A glutamate sits between two lysines on an exposed loop of this bacterial HD domain-containing protein, so a binder arriving here meets both charges within three residues. The serine that follows adds a small polar contact, and a greasy helical patch lies close by. The binder is a nanobody, numbered sequentially along the chain shown. Everything below about structure and binding is computed, not measured, and may be mistaken.

Target sequence: MNRKQAYELLIKYLYNKNLLKHSLAAEASMKTIYKHLHGEDLNEIEQEKWGIAGLLHDIDYQLAQETNQLDKHGLLIFEKEPGVIPEDIAHAIRTHNFENTKETPVTDIAWAIACADQLTGFIVAAALVHPDKKLEPLTSEFIKNRMKEKSFAKGANRESILLCEEKLGIPLNTFIELILSSMKSISNQLEL

Starting nanobody: QVQLVESGGGLVQPGGSLRLSCAASGFTFSSYYMSWVRQAPGEGFEWVSSIDTDGDTDDGDSAKGRFTTSRDDAKNTLYLQMSNLQPEDTGVYYCATINDDGGWSFDASWGQGTQVTVSS

A model of the two together, with the target as the first chain:
Amino acid sequence: MNRKQAYELLIKYLYNKNLLKHSLAAEASMKTIYKHLHGEDLNEIEQEKWGIAGLLHDIDYQLAQETNQLDKHGLLIFEKEPGVIPEDIAHAIRTHNFENTKETPVTDIAWAIACADQLTGFIVAAALVHPDKKLEPLTSEFIKNRMKEKSFAKGANRESILLCEEKLGIPLNTFIELILSSMKSISNQLEL
Amino acid sequence: QVQLVESGGGLVQPGGSLRLSCAASGFTFSSYYMSWVRQAPGEGFEWVSSIDTDGDTDDGDSAKGRFTTSRDDAKNTLYLQMSNLQPEDTGVYYCATINDDGGWSFDASWGQGTQVTVSS
Repeated sequence: MNRKQAYELLIKYLYNKNLLKHSLAAEASMKTIYKHLHGEDLNEIEQEKWGIAGLLHDIDYQLAQETNQLDKHGLLIFEKEPGVIPEDIAHAIRTHNFENTKETPVTDIAWAIACADQLTGFIVAAALVHPDKKLEPLTSEFIKNRMKEKSFAKGANRESILLCEEKLGIPLNTFIELILSSMKSISNQLEL
Repeated sequence: QVQLVESGGGLVQPGGSLRLSCAASGFTFSSYYMSWVRQAPGEGFEWVSSIDTDGDTDDGDSAKGRFTTSRDDAKNTLYLQMSNLQPEDTGVYYCATINDDGGWSFDASWGQGTQVTVSS
């Protein structure tokens, strides 16, 4: 599956603008995480696969919501499109919502999206509270300080974000910098 | 429908004090993070302070040592006690909150603002 095929599949199931922006943010973030973990040993095909896992991770969310099947989020796409999504990406999709799907991540790609998914949403909340409603003035320190506030963006799971240290070997401050910079690099597409 | 209404602004002399209020309605105020932001004439916005549901505050550099943020959950009201005001504190003061409990569907609400003018 290449990126063009993945995007065509995505827009078949997602038409909500915010969900599409989230998918783009997750794609950019996953590619940056891959680059950080592999450095000079960068494999462009593998990096694209990490991006596609981010791009597709929420592909069935809108369908699940509209059909009152949120308990099947991360599983429903495989009923609709059997055999279309390669297994390593499929595993990442099933496990990014592991508290509901009861399937635990067993790969770096799956853990990366499980952590990044929550932080991308958190950063959007930070941008919307910031007076300019833009990503550009945000700093990693501003984001980190908002993570200490229990009621700020309550729906973004801090515990999942913090697994970046144990599961990815990435310190929290570095992880925030990676995700924030990734989102800034596509700020026009996010309309932030 | 979320509504935030700021009040308590006015004209003060340098070194003076003001207490701003933000009356909130249309949501469970006690469950939400609140913040103060300001905008000087012809300038961008500046984050002033925030307060969590347990009363813990975080202050911007301009507010430290001079401004105190508090909340009264029984009255659904956010407060900003400002002291030792200077001309550079002149601007419109807004209260803000986020209405979404998670996911990518965050939405922010702002009041219309209250004018603070510090004039020698």

On the target, that glutamate is E149, flanked by K148 and K150 and followed by S151. In the starting model, the first two CDRs of the nanobody cover this loop, with binder D52 and S50 both bonding to E149 or its neighbors. CDR3 lies over the helices, where I98 and F106 meet A125 and W104 reaches H22. Framework residues V37, F45 and W110 rest against target P131.

The first round combines three replacements, S31R+S50L+D52A. In the parent sequence, S31 in CDR1 makes a backbone hydrogen bond to target K154. In CDR2, S50 hydrogen-bonds to E149, while the D52 side chain bonds to S151 and to the backbone of K150 and S151. The triple variant scores far below the parent, which is kept. The model no longer settles on a reliable placement, so there are no new contacts to read. Losing polar groups at 50 and 52 may contribute, but the three changes can't be separated.

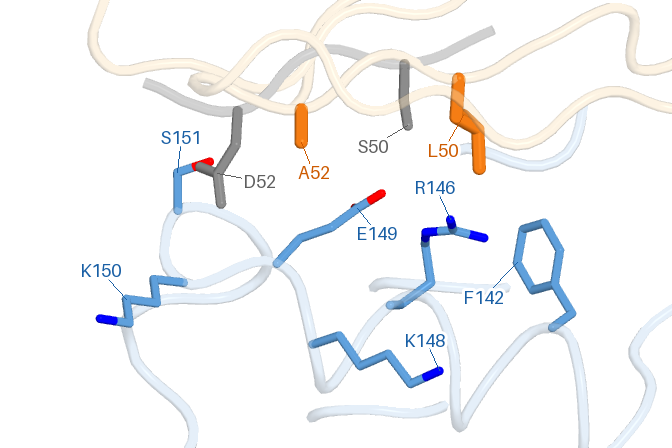
Close-up of S50L and D52A, old side chains gray and new ones orange, with target residues F142, R146, K148, E149, K150 and S151 in blue. Each close-up shows one of several predicted models, with close polar atoms joined by dashes; the text follows the consensus of the predictions, so the two can differ.

Next comes Y33W, again in CDR1. The tyrosine lies against E149, S151 and F152 of the target, and its backbone hydrogen-bonds to S151. With tryptophan, the modelled interaction gets plainly stronger, and Y33W is carried forward. W33 keeps all of those contacts, extends to V129 and adds a hydrogen bond to E149. Binder D100 also gains a bond to the backbone of G155. A larger aromatic that still carries a polar group probably suits this mixed greasy and charged corner.

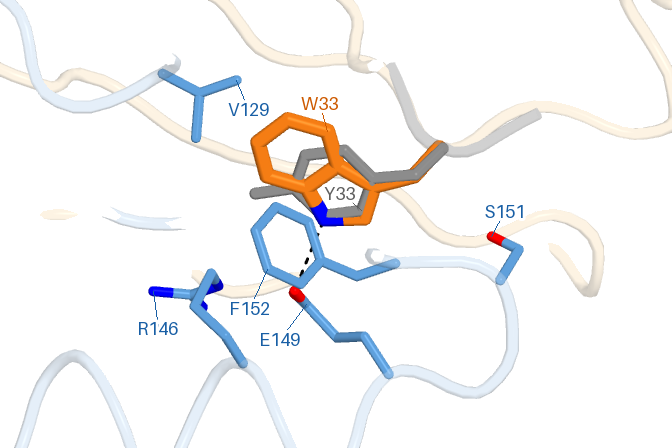
Close-up of Y33W with target residues V129, R146, E149, S151 and F152.

T97I changes a residue at the start of CDR3 whose only target contact is a marginal one with V129. The predicted effect is strongly negative, and the parent sequence stays. No dependable pose emerges for the variant, and so slight a contact doesn't explain so large a loss.

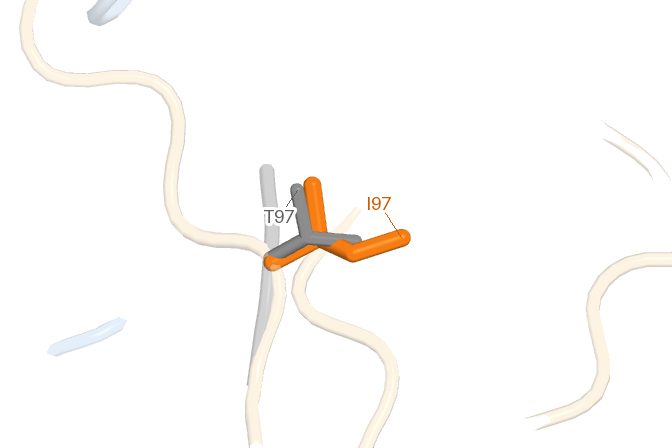
Close-up of T97I, the variant laid onto the earlier design's pose, with no target residue near enough to be drawn.

Another triple follows: S31L+S50R+S105P. S31 still offers its backbone bond to K154 and S50 its hydrogen bond to E149, whereas S105, in CDR3, has no lasting contact with the target. This variant lands far below the parent and is dropped. Its placement is again unreliable. One possible factor is the bulk and positive charge of R50 close to target R146, but L31 and P105 arrive with it, so the blame can't be assigned.

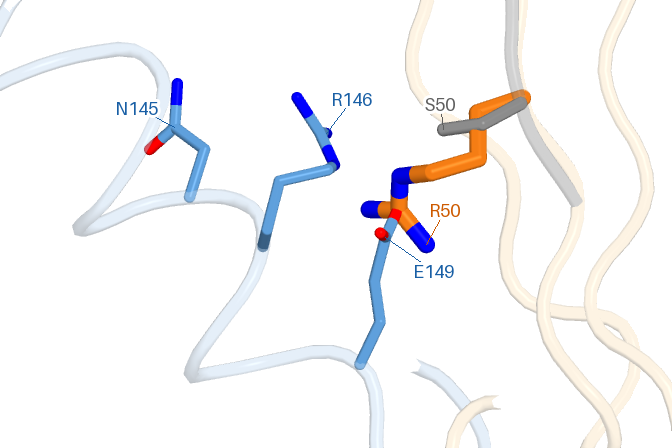
Close-up of S50R, the variant laid onto the earlier design's pose, with target residues N145, R146 and E149.

D52N tests a single CDR2 position. The aspartate touches E149 and hydrogen-bonds to the S151 side chain and to the backbone of K150 and S151. Asparagine is nearly the same size but carries no charge. The modelled interaction becomes far weaker, so D52 remains. The variant has no trustworthy pose. Since size barely changes, the likely loss is the negative charge, which suits a loop containing K148 and K150.

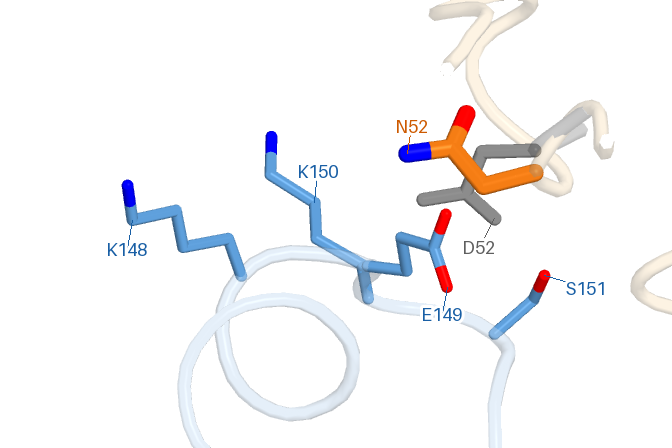
Close-up of D52N, the variant laid onto the earlier design's pose, with target residues K148, E149, K150 and S151.

I98E turns to the greasy part of CDR3. I98 nestles among A125, L128, V129 and F152 of the target, all nonpolar. Glutamate scores far below isoleucine here, and the parent sequence is unchanged. The model finds no convincing placement for it, probably because a charged side chain is costly to bury among such neighbors.

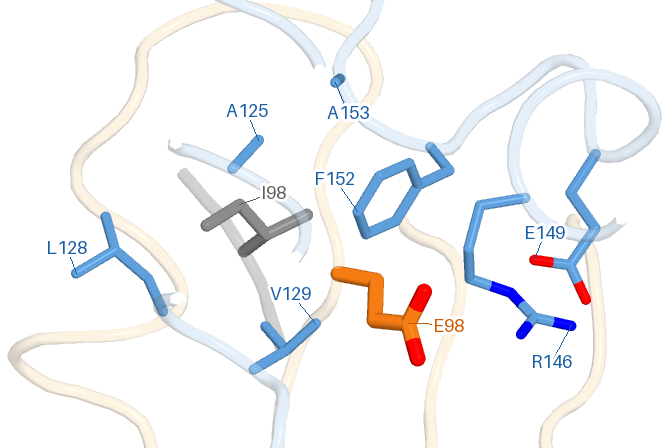
Close-up of I98E, the variant laid onto the earlier design's pose, with target residues A125, L128, V129, R146, E149, F152 and A153.

With Y32S, a large aromatic in CDR1 becomes a small polar residue. Y32 only grazes S151, despite standing next to W33. The variant scores plainly above its parent, and S32 is carried forward. The new serine also only grazes S151, and binder T53 loses its own contact with that residue. Nothing in these contacts accounts for the predicted gain.

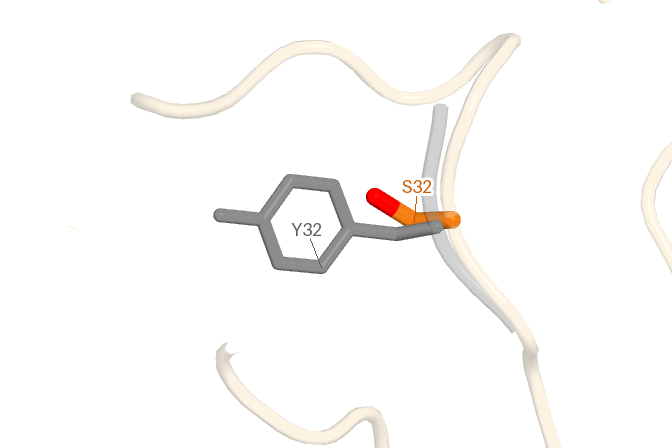
Close-up of Y32S, with no target residue near enough to be drawn.

G103F puts an aromatic ring where CDR3 had no side chain and no lasting contact with the target. The predicted effect is neutral, and G103 stays in the parent. F103 does reach target Y61, an aromatic partner, yet that added contact brings no predicted benefit by itself.

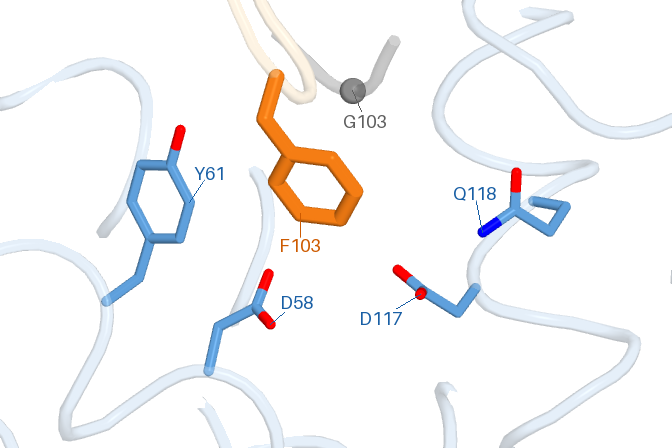
Close-up of G103F, the old binder laid onto the new pose, with target residues D58, Y61, D117 and Q118.

T53D places a second acid beside D52 in CDR2. The threonine has only a marginal contact with S151. Scores hold level with the parent, so T53 is retained. The model does show D53 forming a salt bridge with K150, along with a backbone hydrogen bond to S151 and closer contact there. Why these additions count for so little isn't clear from the contacts.

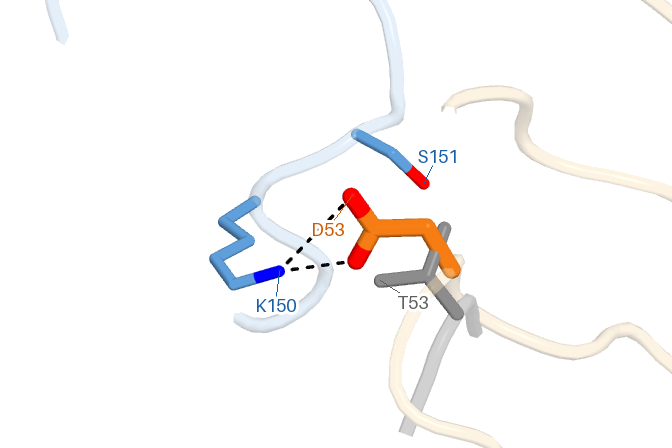
Close-up of T53D with target residues K150 and S151.

W33M returns to the CDR1 tryptophan, which now lies against V129, R146, E149, S151 and F152, with a hydrogen bond to E149 and a backbone bond to S151. Methionine is greasy and flexible, but has no ring. Its predicted effect is strongly negative, and W33 stays. No reliable pose is found. Methionine offers neither the aromatic surface nor the polar group that tyrosine and tryptophan share, which plausibly explains the drop.

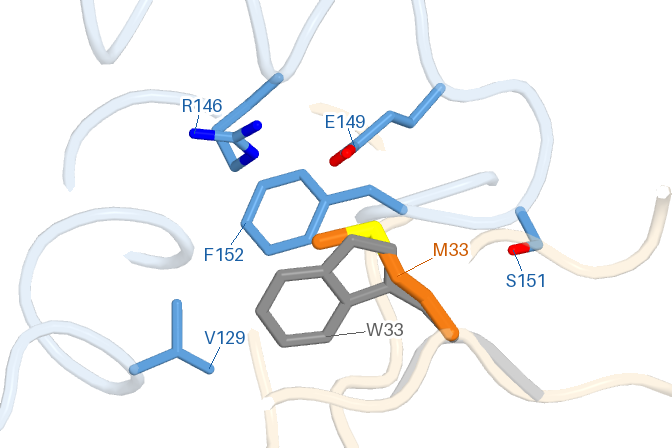
Close-up of W33M, the variant laid onto the earlier design's pose, with target residues V129, R146, E149, S151 and F152.

D100R reverses a charge in CDR3. The D100 side chain hydrogen-bonds to the backbone of K154 and G155 on the target and lies against K154. The modelled interaction weakens greatly with arginine, and the parent sequence is kept. R100 still bonds to the G155 backbone and touches that glycine, but its contacts with K154 are gone. Repulsion between two positive side chains is the likely reason.

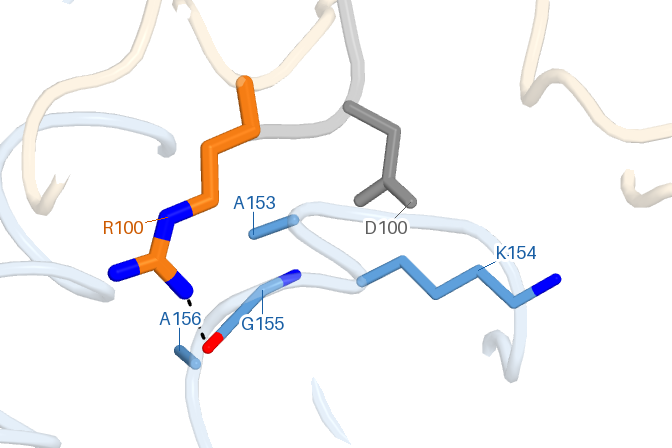
Close-up of D100R with target residues A153, K154, G155 and A156.

S32L+D52T+G102E spans all three CDRs. S32 grazes S151, D52 holds its network of bonds to K150 and S151, and G102 has no lasting target contact. Together the replacements score far below the parent and are rejected. T52 keeps only its contact with E149, and W33 loses its backbone bond to S151. Elsewhere, W104 gives up a hydrogen bond to H22 while meeting Y61, T53 gains contacts with S151, and E102 only skims Y61 and G155. Losing the acid at 52 fits the drop seen with D52N, though the shares of L32 and E102 remain unknown.

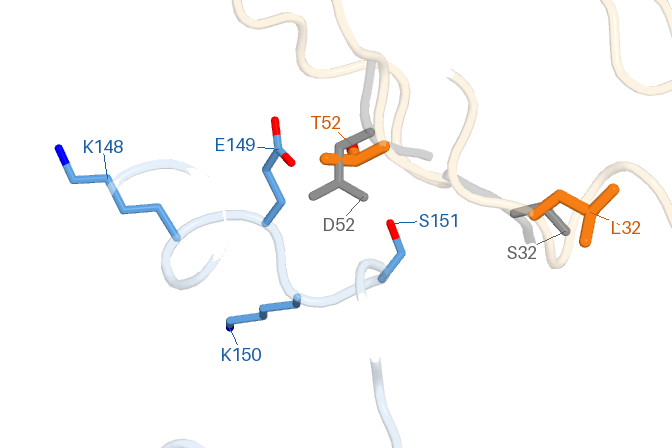
Close-up of S32L and D52T with target residues K148, E149, K150 and S151.

G103F reappears in a new combination, G103F+W104H+D107K. G103 makes no lasting contact, W104 lies against H22 and V124 with a hydrogen bond to H22, and D107 is only marginally near L128. The triple scores plainly above the parent, and all three replacements are carried forward. F103 now meets L19, D58 and Y61 of the target. H104 stays against H22 and hydrogen-bonds to D117, K107 has no lasting contact, and D100 loses its bond to the K154 backbone. A polar ring that can pair with an acid may help at 104. G103F was neutral alone in the earlier parent, but the gain still can't be divided among the three.

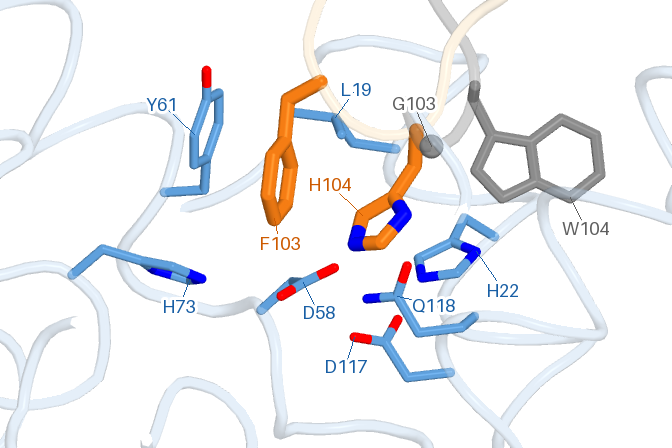
Close-up of G103F and W104H with target residues L19, H22, D58, Y61, H73, D117 and Q118.

F106Y adds one hydroxyl to a CDR3 ring that rests on G121, A125 and A153. The variant comes out even with its parent, and F106 stays. Y106 keeps both alanines but loses G121. The ring survives the change, which may be why so little shifts.

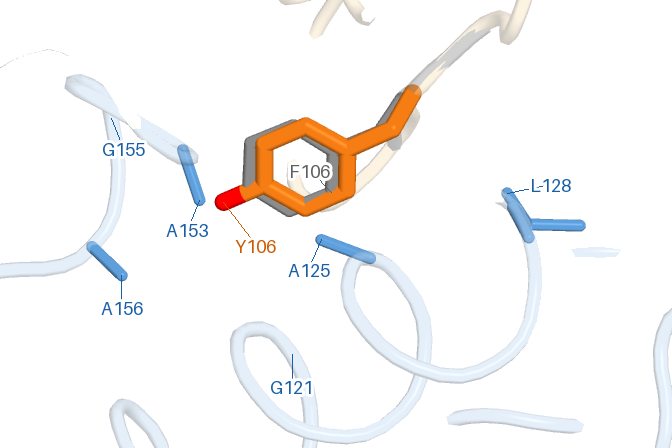
Close-up of F106Y with target residues G121, A125, L128, A153, G155 and A156.

F103L swaps the newly added aromatic for a smaller aliphatic side chain. F103 touches L19, D58 and Y61 on the target. No real change is predicted, and F103 is retained. L103 keeps only Y61, so the contacts with L19 and D58 seem to add little.

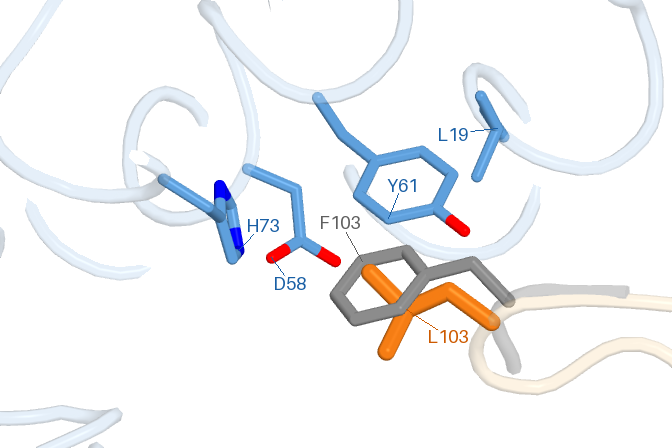
Close-up of F103L with target residues L19, D58, Y61 and H73.

F103Y keeps the ring at that position and adds a hydroxyl, starting from the same three contacts. It scores level with the parent, which again stands. Y103 retains L19, D58 and Y61 and adds hydrogen bonds to D58 and H73. Those bonds bring no predicted advantage, perhaps because burying a polar group offsets them.

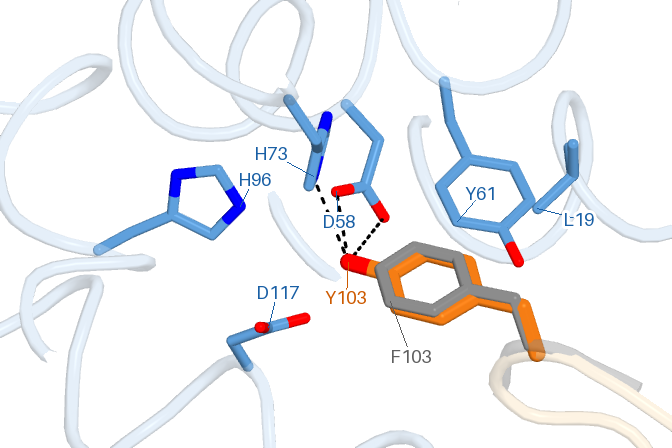
Close-up of F103Y with target residues L19, D58, Y61, H73, H96 and D117.

The best design overall is therefore the parent sequence that emerged from G103F+W104H+D107K, which also carries Y33W and Y32S. It is predicted to bind far better than the starting nanobody.

Final nanobody: QVQLVESGGGLVQPGGSLRLSCAASGFTFSSSWMSWVRQAPGEGFEWVSSIDTDGDTDDGDSAKGRFTTSRDDAKNTLYLQMSNLQPEDTGVYYCATINDDGFHSFKASWGQGTQVTVSS

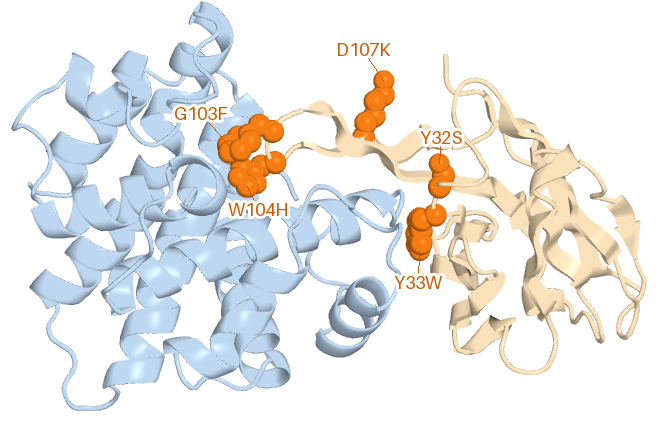
The whole final complex, target pale blue and binder pale orange, with the side chains that differ from the start as orange spheres.

For this target, the predictions favor a binder that reads the E149 loop with a precise polar set and fills the neighboring patch with greasy side chains. Binder position 33 wants a large aromatic with a polar group: tryptophan is favored over tyrosine, and methionine fares badly. Position 52 wants aspartate, since even asparagine is predicted to be costly. Position 98 wants a nonpolar side chain such as isoleucine and should not carry an acid. Near K154, position 100 favors aspartate and should not become arginine.

Other positions are more forgiving or less certain. Phenylalanine and tyrosine do equally well at 106, as do threonine and aspartate at 53, and position 103 accepts phenylalanine, leucine or tyrosine. Histidine at 104 looks promising beside H22 and D117, but it was never tested alone. Serine is favored over tyrosine at 32, and isoleucine at 97 is best avoided, though the contacts explain neither. Replacing the serines at 31 and 50 appears only in failed combinations, so keeping them is the cautious choice, not a proven rule. The broader lesson is that a new contact, even a salt bridge, doesn't guarantee a predicted gain, while losing a well-placed charge or aromatic ring can be very costly.